A surface rich in small nonpolar side chains offers a binder little to grip: burying it takes a close fit, and the charged groups beside it need polar partners or access to water. The site considered here, on dihydrofolate reductase from Phreatobacter, poses this problem along an alanine-rich helix and a neighboring strand.

Target sequence: MTPIVLIAAVAANGAIGRDNHLLWRLKSDMAHFRAATAGLPLVMGRKTFESFGGKPLPTRLNIVASRQPGLSLPGAVVTGSLEAALAIAHAEALRSGAPEIAVLGGADIYAQAMPRADRLLITHVDAEPEADAFFPAIDPAIWTAETGTEHPAGPGDDHPFRVVAYRRTSGGTPHGAAQGPDTSPR

Starting minibinder, 93 residues: SIEERFKRSMVVVRAISKAESKSEEVVQSILQYLKTVARDLRKRGYSEEEVIEAAKKEVKEYFESHDIPNGEELAKKVLSRVVEVIRKVYAEN

This is the structural model for those sequences.
């Protein structure tokens, strides 16, 4: 099974979006995002695909999970469910030699994918904006932070941020498991 | 290599075989994706016969290596669906 990584920018209050719009612009994080997704199959919802300008992210298979009947998005593969999207992503990863499958959101897609995810690559944005879309809780009993780097706001960045890679704990159980220091941003 | 790409493309047929006993929606979604894969193989010069023969082998191998209830019937159904898609792609002008 090809590993699944969830890639998201998440505010301190868990916010990821409002009214189908990005809550911030983080030019420095876009370079990180491009590097992290290079050559990977991409799974996302319709709203997330549209937030990229309604065009596929280049060089990578873009797979959109949507229940909307008859939906066609030029340059993307549209499926009726996350299960179908992940099956296609897995087949593509094996065909292309990609080491992971990237899940790009939105909120419903992250929530459905979280139980299946092997890694989280989270840009923790130093902001608490008003929002109507949120990333799932990152349970420290399940997820261990492996790395973290601080980024002051540079040119083109609305906020400072910290990039953290999380790994699912081996044999992790929701109850009774002791984990290392709490590095969860929540 | 070109031959490695061809072999890896048969993973799509395996994914259809795996899904057949579980979800019709997933099967239909992967069959649509198979069109894209088959168009790529045709563009690269693989014949319809080569692609169908490889698909038959992949379906047979999957159902022989897994103890699936009604596996013989499911294998026939999967192969019929896959062959139909490949033939339609090769008939495109």
């Amino acid at each position: 099974m090809t590993p699944i990584v969830l890639i998201a920018a998440v505010a301190a209050n868990g916010a990821i979006g409002r009214d189908n719009h990005l809550l911030w612009r983080l030019k420095s994080d876009m370079a990180h995002f491009r590097a992290a997704t290079a050559g990977l199959p991409l799974v996302m919802g319709r709203k997330t695909f549209e937030s990229f300008g309604g065009k596929p992210l280049p060089t990578r298979l873009n797979i959109v999970a949507s229940r909307q009947p008859g939906l066609s998005l030029p340059g993307a593969v549209v499926t009726g469910s996350l299960e179908a999207a992940l099956a296609i992503a897995h087949a593509e990863a094996l065909r292309s030699g990609a080491p992971e499958i990237a899940v790009l959101g939105g909120a419903d897609i992250y929530a459905q994918a979280m139980p299946r995810a092997d890694r989280l690559l989270i840009t923790h944005v130093d902001a608490e904006p008003e929002a109507d879309a949120f990333f799932p809780a990152i349970d420290p009993a399940i997820w261990t932070a492996e790395t973290g780097t601080e980024h002051p706001a540079g040119p083109g960045d609305d906020h400072p941020f910290r990039v953290v890679a999380y790994r699912r704990t081996s044999g992790g159980t929701p109850h009774g498991a002791a984990q290392g220091p709490d590095t969860s941003p929540r | 290599s070109i031959e490695e790409r061809f072999k890896r493309s048969m993973v799509v047929v395996r994914a259809i075989s795996k899904a057949e006993s579980k979800s019709e929606e997933v099967v239909q979604s992967i069959l649509q994706y198979l069109k894209t894969v088959a168009r790529d193989l045709r563009k690269r010069g693989y014949s319809e016969e080569e692609v169908i023969e490889a698909a038959k082998k992949e379906v047979k191998e999957y159902f022989e290596s897994h103890d699936i209830p009604n596996g013989e019937e499911l294998a026939k159904k999967v192969l019929s669906r896959v062959v139909e898609v490949i033939r339609k792609v090769y008939a495109e002008n």

The binder meets the site with its first two helices. All structures and binding changes described here are computed from predicted interfaces, not measured. Each variant is made from, and compared with, the current lead, which is initially the starting design.

## Variant 1: S29F

S29F places a phenyl ring on binder helix 2, where serine rests against target T79. The substitution is predicted to weaken binding sharply and is set aside. No reliable pose emerges, although a plausible inference is that the ring is too large for the space beside the target strand.

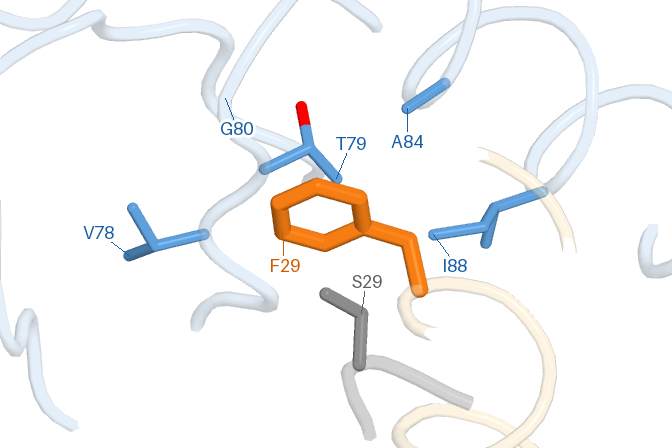
Binder substitution S29F, with the old side chain in gray, the new one in orange, and target V78, T79, G80, A84 and I88 in blue. Dashes in these pictures mark polar contacts in a single prediction; the text follows the consensus of the predictions, so the two can differ.

## Variant 2: Y33R

Y33R replaces a helix 2 tyrosine that lies against target L61 and I88 and hydrogen-bonds to target E92. Predicted binding is much weaker, so tyrosine stays. The variant's placement is uncertain. Arginine could in principle pair with the glutamate, but its flexible, charged side chain probably covers the nonpolar residues poorly.

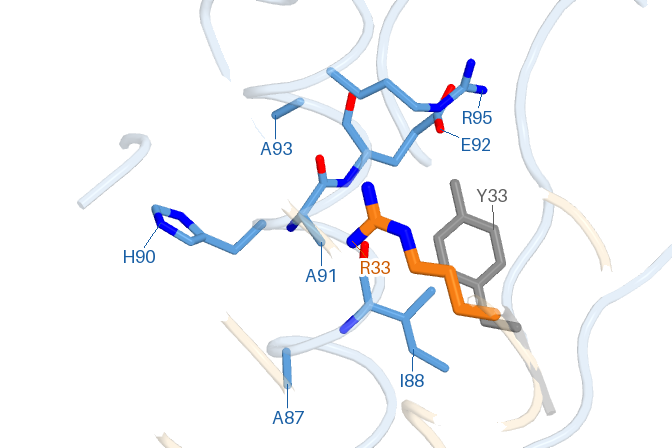
Y33R, overlaid on the current lead's pose, with target residues including I88, A91, E92 and R95.

## Variant 3: S9E

On binder helix 1, S9E puts a negative charge where serine only grazes target R95. This is predicted to weaken binding and is not kept. A salt bridge might seem within reach, but there is no dependable pose to support one or to explain the loss.

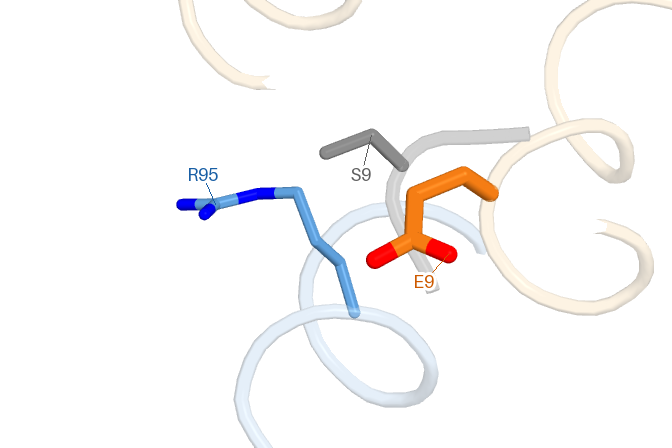
Binder substitution S9E with target R95.

## Variant 4: Y33F

Y33F retains the ring that contacts target L61 and I88 while removing the hydroxyl that bonds to target E92. Modelled binding weakens, and the current lead stands. The new contacts cannot be assigned with confidence, but because only the hydroxyl differs, its hydrogen bond probably contributes.

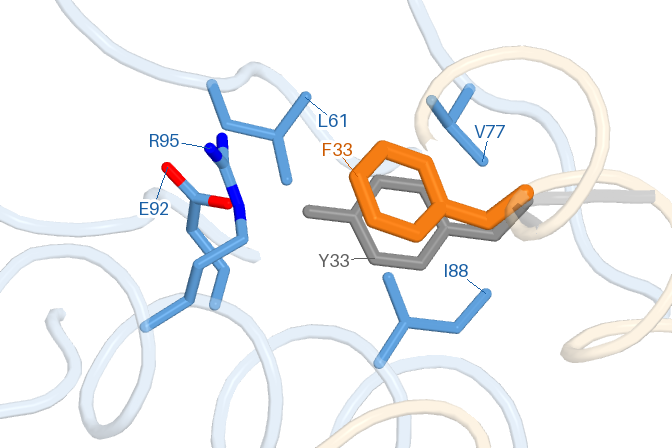
Y33F, superimposed on the current lead's pose, with target L61, V77, I88, E92 and R95.

## Variant 5: E25Y

E25Y exchanges a helix 2 glutamate, which sits against target loop residue G80, for tyrosine. A large loss of binding is predicted, and glutamate is retained. With the complex poorly defined, the cause is unclear; the loop may accommodate a flexible carboxylate more readily than a rigid ring.

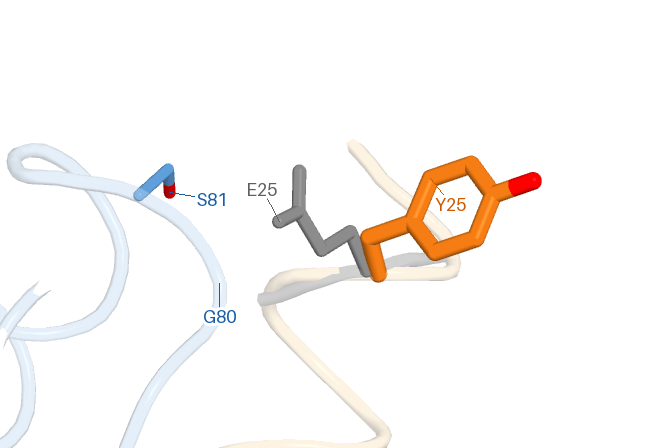
E25Y, laid over the current lead's pose, with target G80 and S81.

## Variant 6: R8I

R8I shortens and neutralizes a helix 1 side chain that runs alongside target R95. The substitution is predicted to weaken binding and is dropped. No trustworthy pose results. Any relief of repulsion between the arginines may be outweighed by lost packing along the longer side chain.

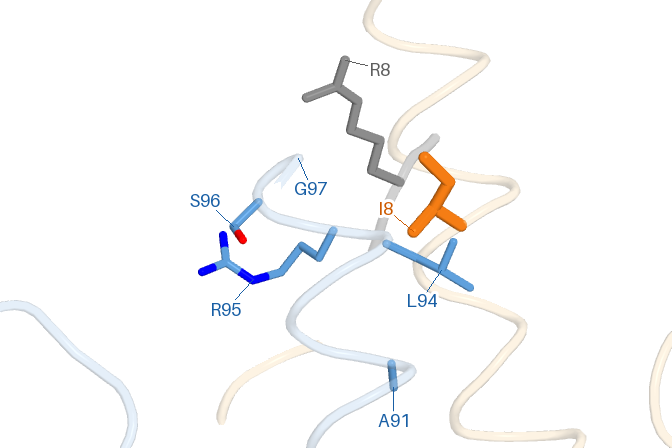
R8I with target A91, L94, R95, S96 and G97.

## Variant 7: R8Q, S29Y and I30L

R8Q, S29Y and I30L alter binder residues that contact target R95, T79 and A87, respectively. Together they are predicted to weaken binding greatly, and the set is rejected. The binder cannot be placed reliably. Crowding by tyrosine would agree with the S29F result, but no single substitution can be blamed.

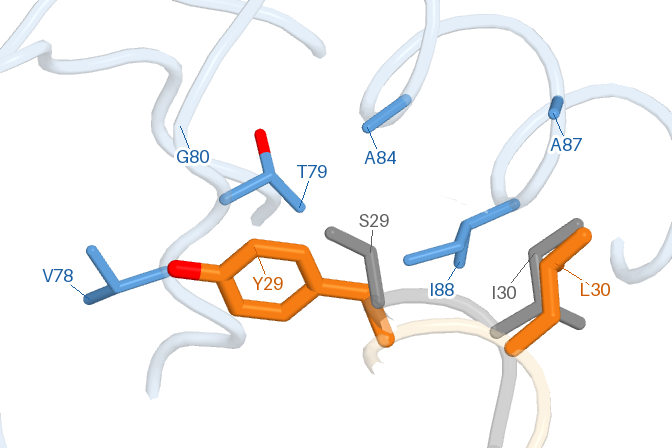
S29Y and I30L with target V78, T79, G80, A84, A87 and I88.

## Variant 8: S9F

S9F introduces an aromatic group at the binder serine that lightly touches target R95. Computed binding weakens, so serine remains. The geometry is too uncertain to show why. Since both glutamate and phenylalanine fare worse, size may matter more than charge here.

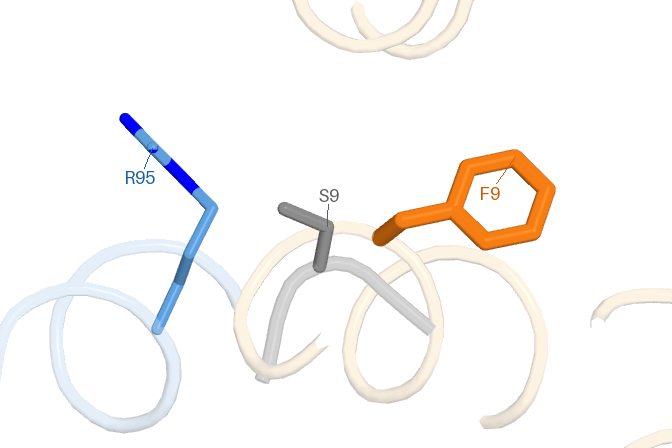
S9F, overlaid on the current lead's pose, with target R95.

## Variant 9: S29T

S29T adds a methyl group to the binder serine beside target T79 and preserves its hydroxyl. The change is predicted to weaken binding severely and is discarded. No clear pose is obtained. The position may be too tight even for this addition, and branching at the beta carbon also tends to suit helices poorly.

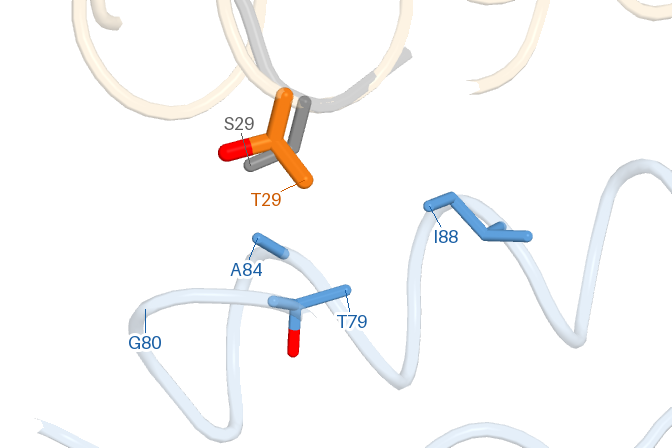
S29T with target T79, G80, A84 and I88.

## Variant 10: A15E

A15E lengthens and charges a helix 1 residue that makes only marginal contact with target A91. It is predicted to strengthen binding greatly, and this variant becomes the current lead. The glutamate brushes target A87, H90 and A91. Longer reach toward the target helix may help, but such light contacts do not explain the size of the gain.

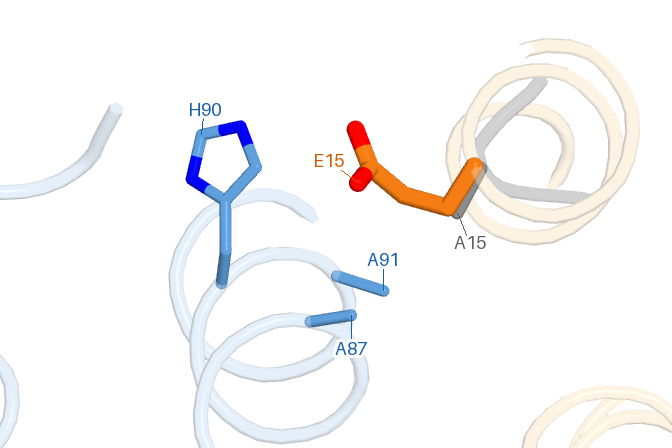
A15E with target A87, H90 and A91.

## Variant 11: E25Y

E25Y now appears alongside binder E15, again replacing the glutamate next to target G80. Predicted binding weakens, and the current lead is unchanged. The tyrosine lies against target T79 and G80 and hydrogen-bonds to the G80 backbone. These added contacts do not account for the loss, though glutamate is preferred in both backgrounds.

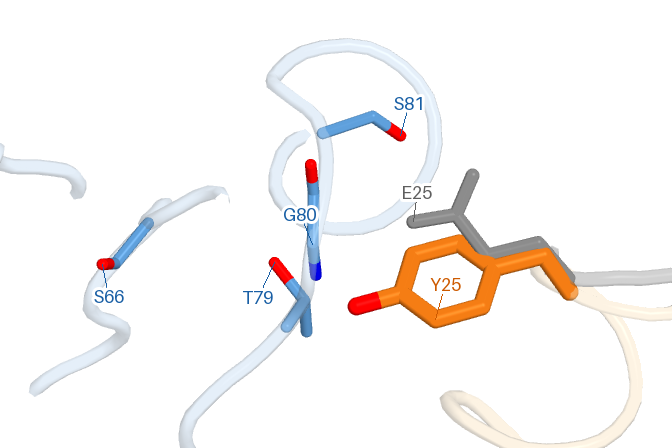
E25Y with target S66, T79, G80 and S81.

## Variant 12: Y33W

Y33W enlarges a binder residue that, in the current lead, contacts target L61, I88 and E92 and hydrogen-bonds to target E92 and R95. Binding is predicted to weaken substantially, so tyrosine is kept. Tryptophan preserves the packing and also reaches target V77, but makes neither hydrogen bond. Taken with Y33R and Y33F, this suggests that the site favors a ring bearing a well-placed hydroxyl.

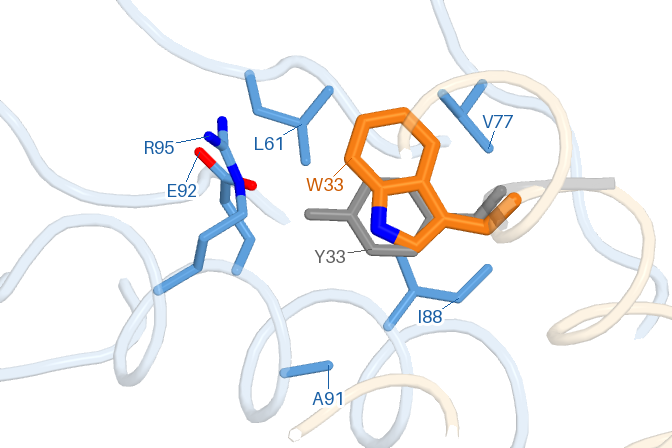
Y33W with target L61, V77, I88, A91, E92 and R95.

## Variant 13: E15F

E15F puts a nonpolar ring in place of the binder glutamate that skims target A87, H90 and A91. The substitution is predicted to strengthen binding and is carried forward. Phenylalanine settles against those residues and target L94, probably burying more of the helix face. A negative charge therefore seems unnecessary at this position.

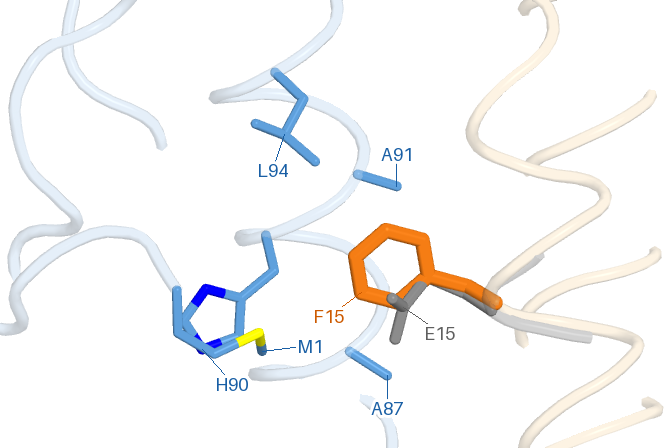
E15F with target M1, A87, H90, A91 and L94.

## Variant 14: T36L

T36L changes a helix 2 threonine that has no persistent contact with the target. Modelled binding strengthens, and L36 joins F15 in the current lead. Leucine just reaches target L61 and V77. It may extend the nonpolar interface a little, and its greater preference for helices could also steady the binder.

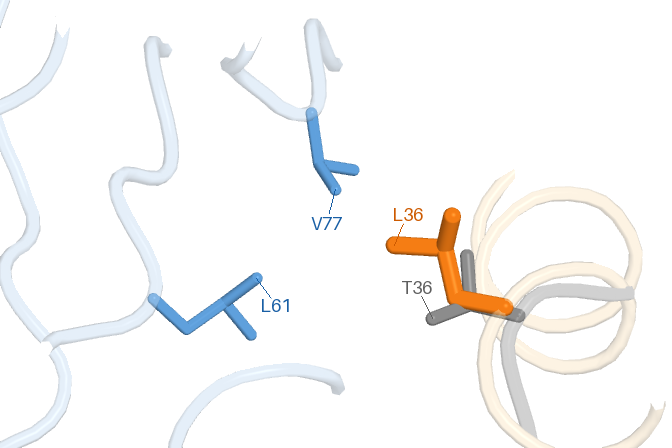
T36L with target L61 and V77.

## Variant 15: F15E, S29A and I30L

F15E restores glutamate where phenylalanine covers target H90, A91 and L94; S29A removes the hydroxyl beside target T79; and I30L reshapes the side chain on target A87. The combination is predicted to strengthen binding and becomes the current lead.

Binder E15 touches the ring's former partners only lightly, while A29 fits against target A84 and I88, and L30 against target A87 and I88. Elsewhere, binder Q32 gains contact with target V77 and a hydrogen bond to the V78 backbone. Binder E25 loses a hydrogen bond to the target G80 backbone and meets target A84, which binder V26 leaves. Helix 2 may be seating more closely, offsetting the loss of the ring, but the individual contributions are not isolated.

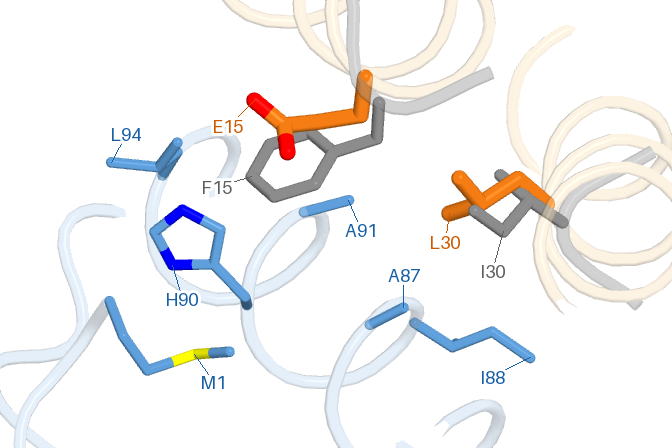
F15E and I30L with target residues including A87, I88, H90, A91 and L94.

## Variant 16: V11R

V11R installs a long, positively charged side chain on helix 1, where valine contacts target L94. Predicted binding is essentially unchanged, and valine stays. Arginine maintains that contact, while binder V12 now packs against target A91, and binder E15 against target H90 and L94. The hydrocarbon portion of arginine may stand in for valine, with the extra contacts bringing no evident benefit.

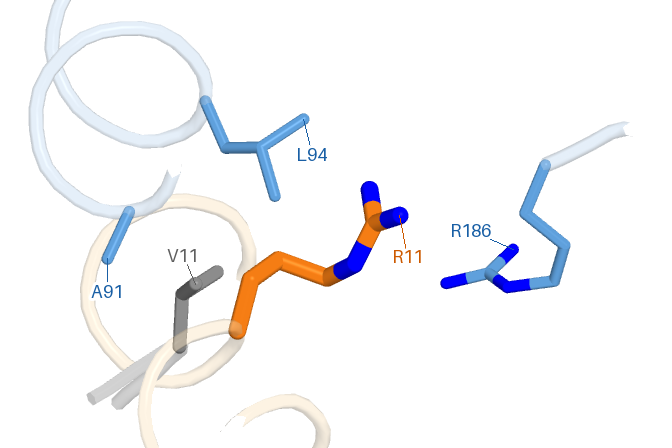
V11R with target A91, L94 and R186.

## Variant 17: E15P

E15P places proline in helix 1, at the glutamate that loosely contacts target H90, A91 and L94. It is predicted to weaken binding and is not adopted. Proline does pack against target A91 and L94, but it lacks a backbone amide hydrogen, and the likely strain on the helix may outweigh that packing.

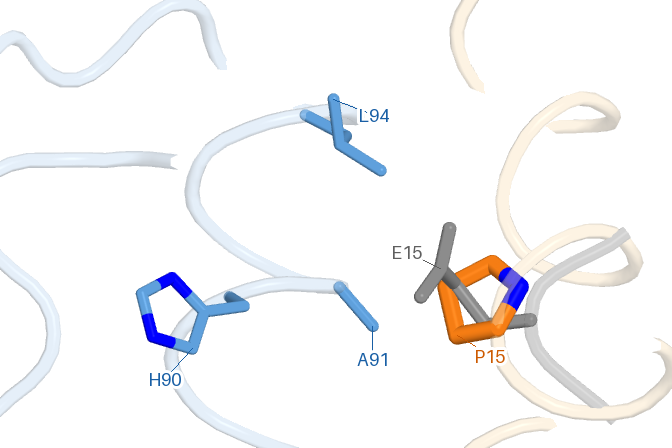
E15P with target H90, A91 and L94.

## The resulting design

Variant 15 ranks best overall. It differs from the starting design by A15E, S29A, I30L and T36L, and is predicted to bind much more strongly, through a confidently modelled interface.

Final sequence: SIEERFKRSMVVVREISKAESKSEEVVQALLQYLKLVARDLRKRGYSEEEVIEAAKKEVKEYFESHDIPNGEELAKKVLSRVVEVIRKVYAEN

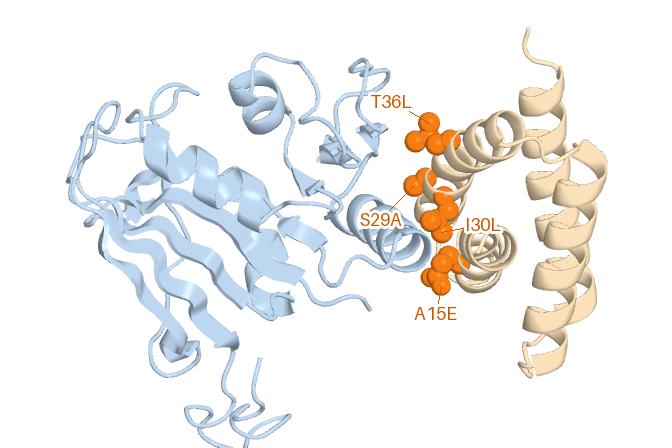
The whole final complex, with the target in pale blue, the binder in pale orange, and side chains that differ from the start as orange spheres.

The predictions favor a binder whose second helix carries most of the interface. At its center, a small alanine at position 29 and a leucine at 30, favored as part of a combination, cover target A84, A87 and I88. Tyrosine at 33 both packs against target L61, I88 and A91 and hydrogen-bonds to target E92, and leucine is preferred to threonine at 36. Polar contacts flank this center: binder E25 bonds to target S81, binder Q32 to the target V78 backbone, and binder D40 forms a salt bridge with target R95, although positions 32 and 40 are not varied.

On helix 1, the predictions favor a long arginine at 8 against target R95, a small serine at 9, and either valine or arginine at 11 against target L94. Position 15 does better with a side chain that reaches beyond alanine, with phenylalanine ahead of glutamate in the only direct comparison. The predictions disfavor bulk or beta branching at 29, arginine, phenylalanine or tryptophan at 33, tyrosine at 25, isoleucine at 8, larger residues at 9, and proline at 15.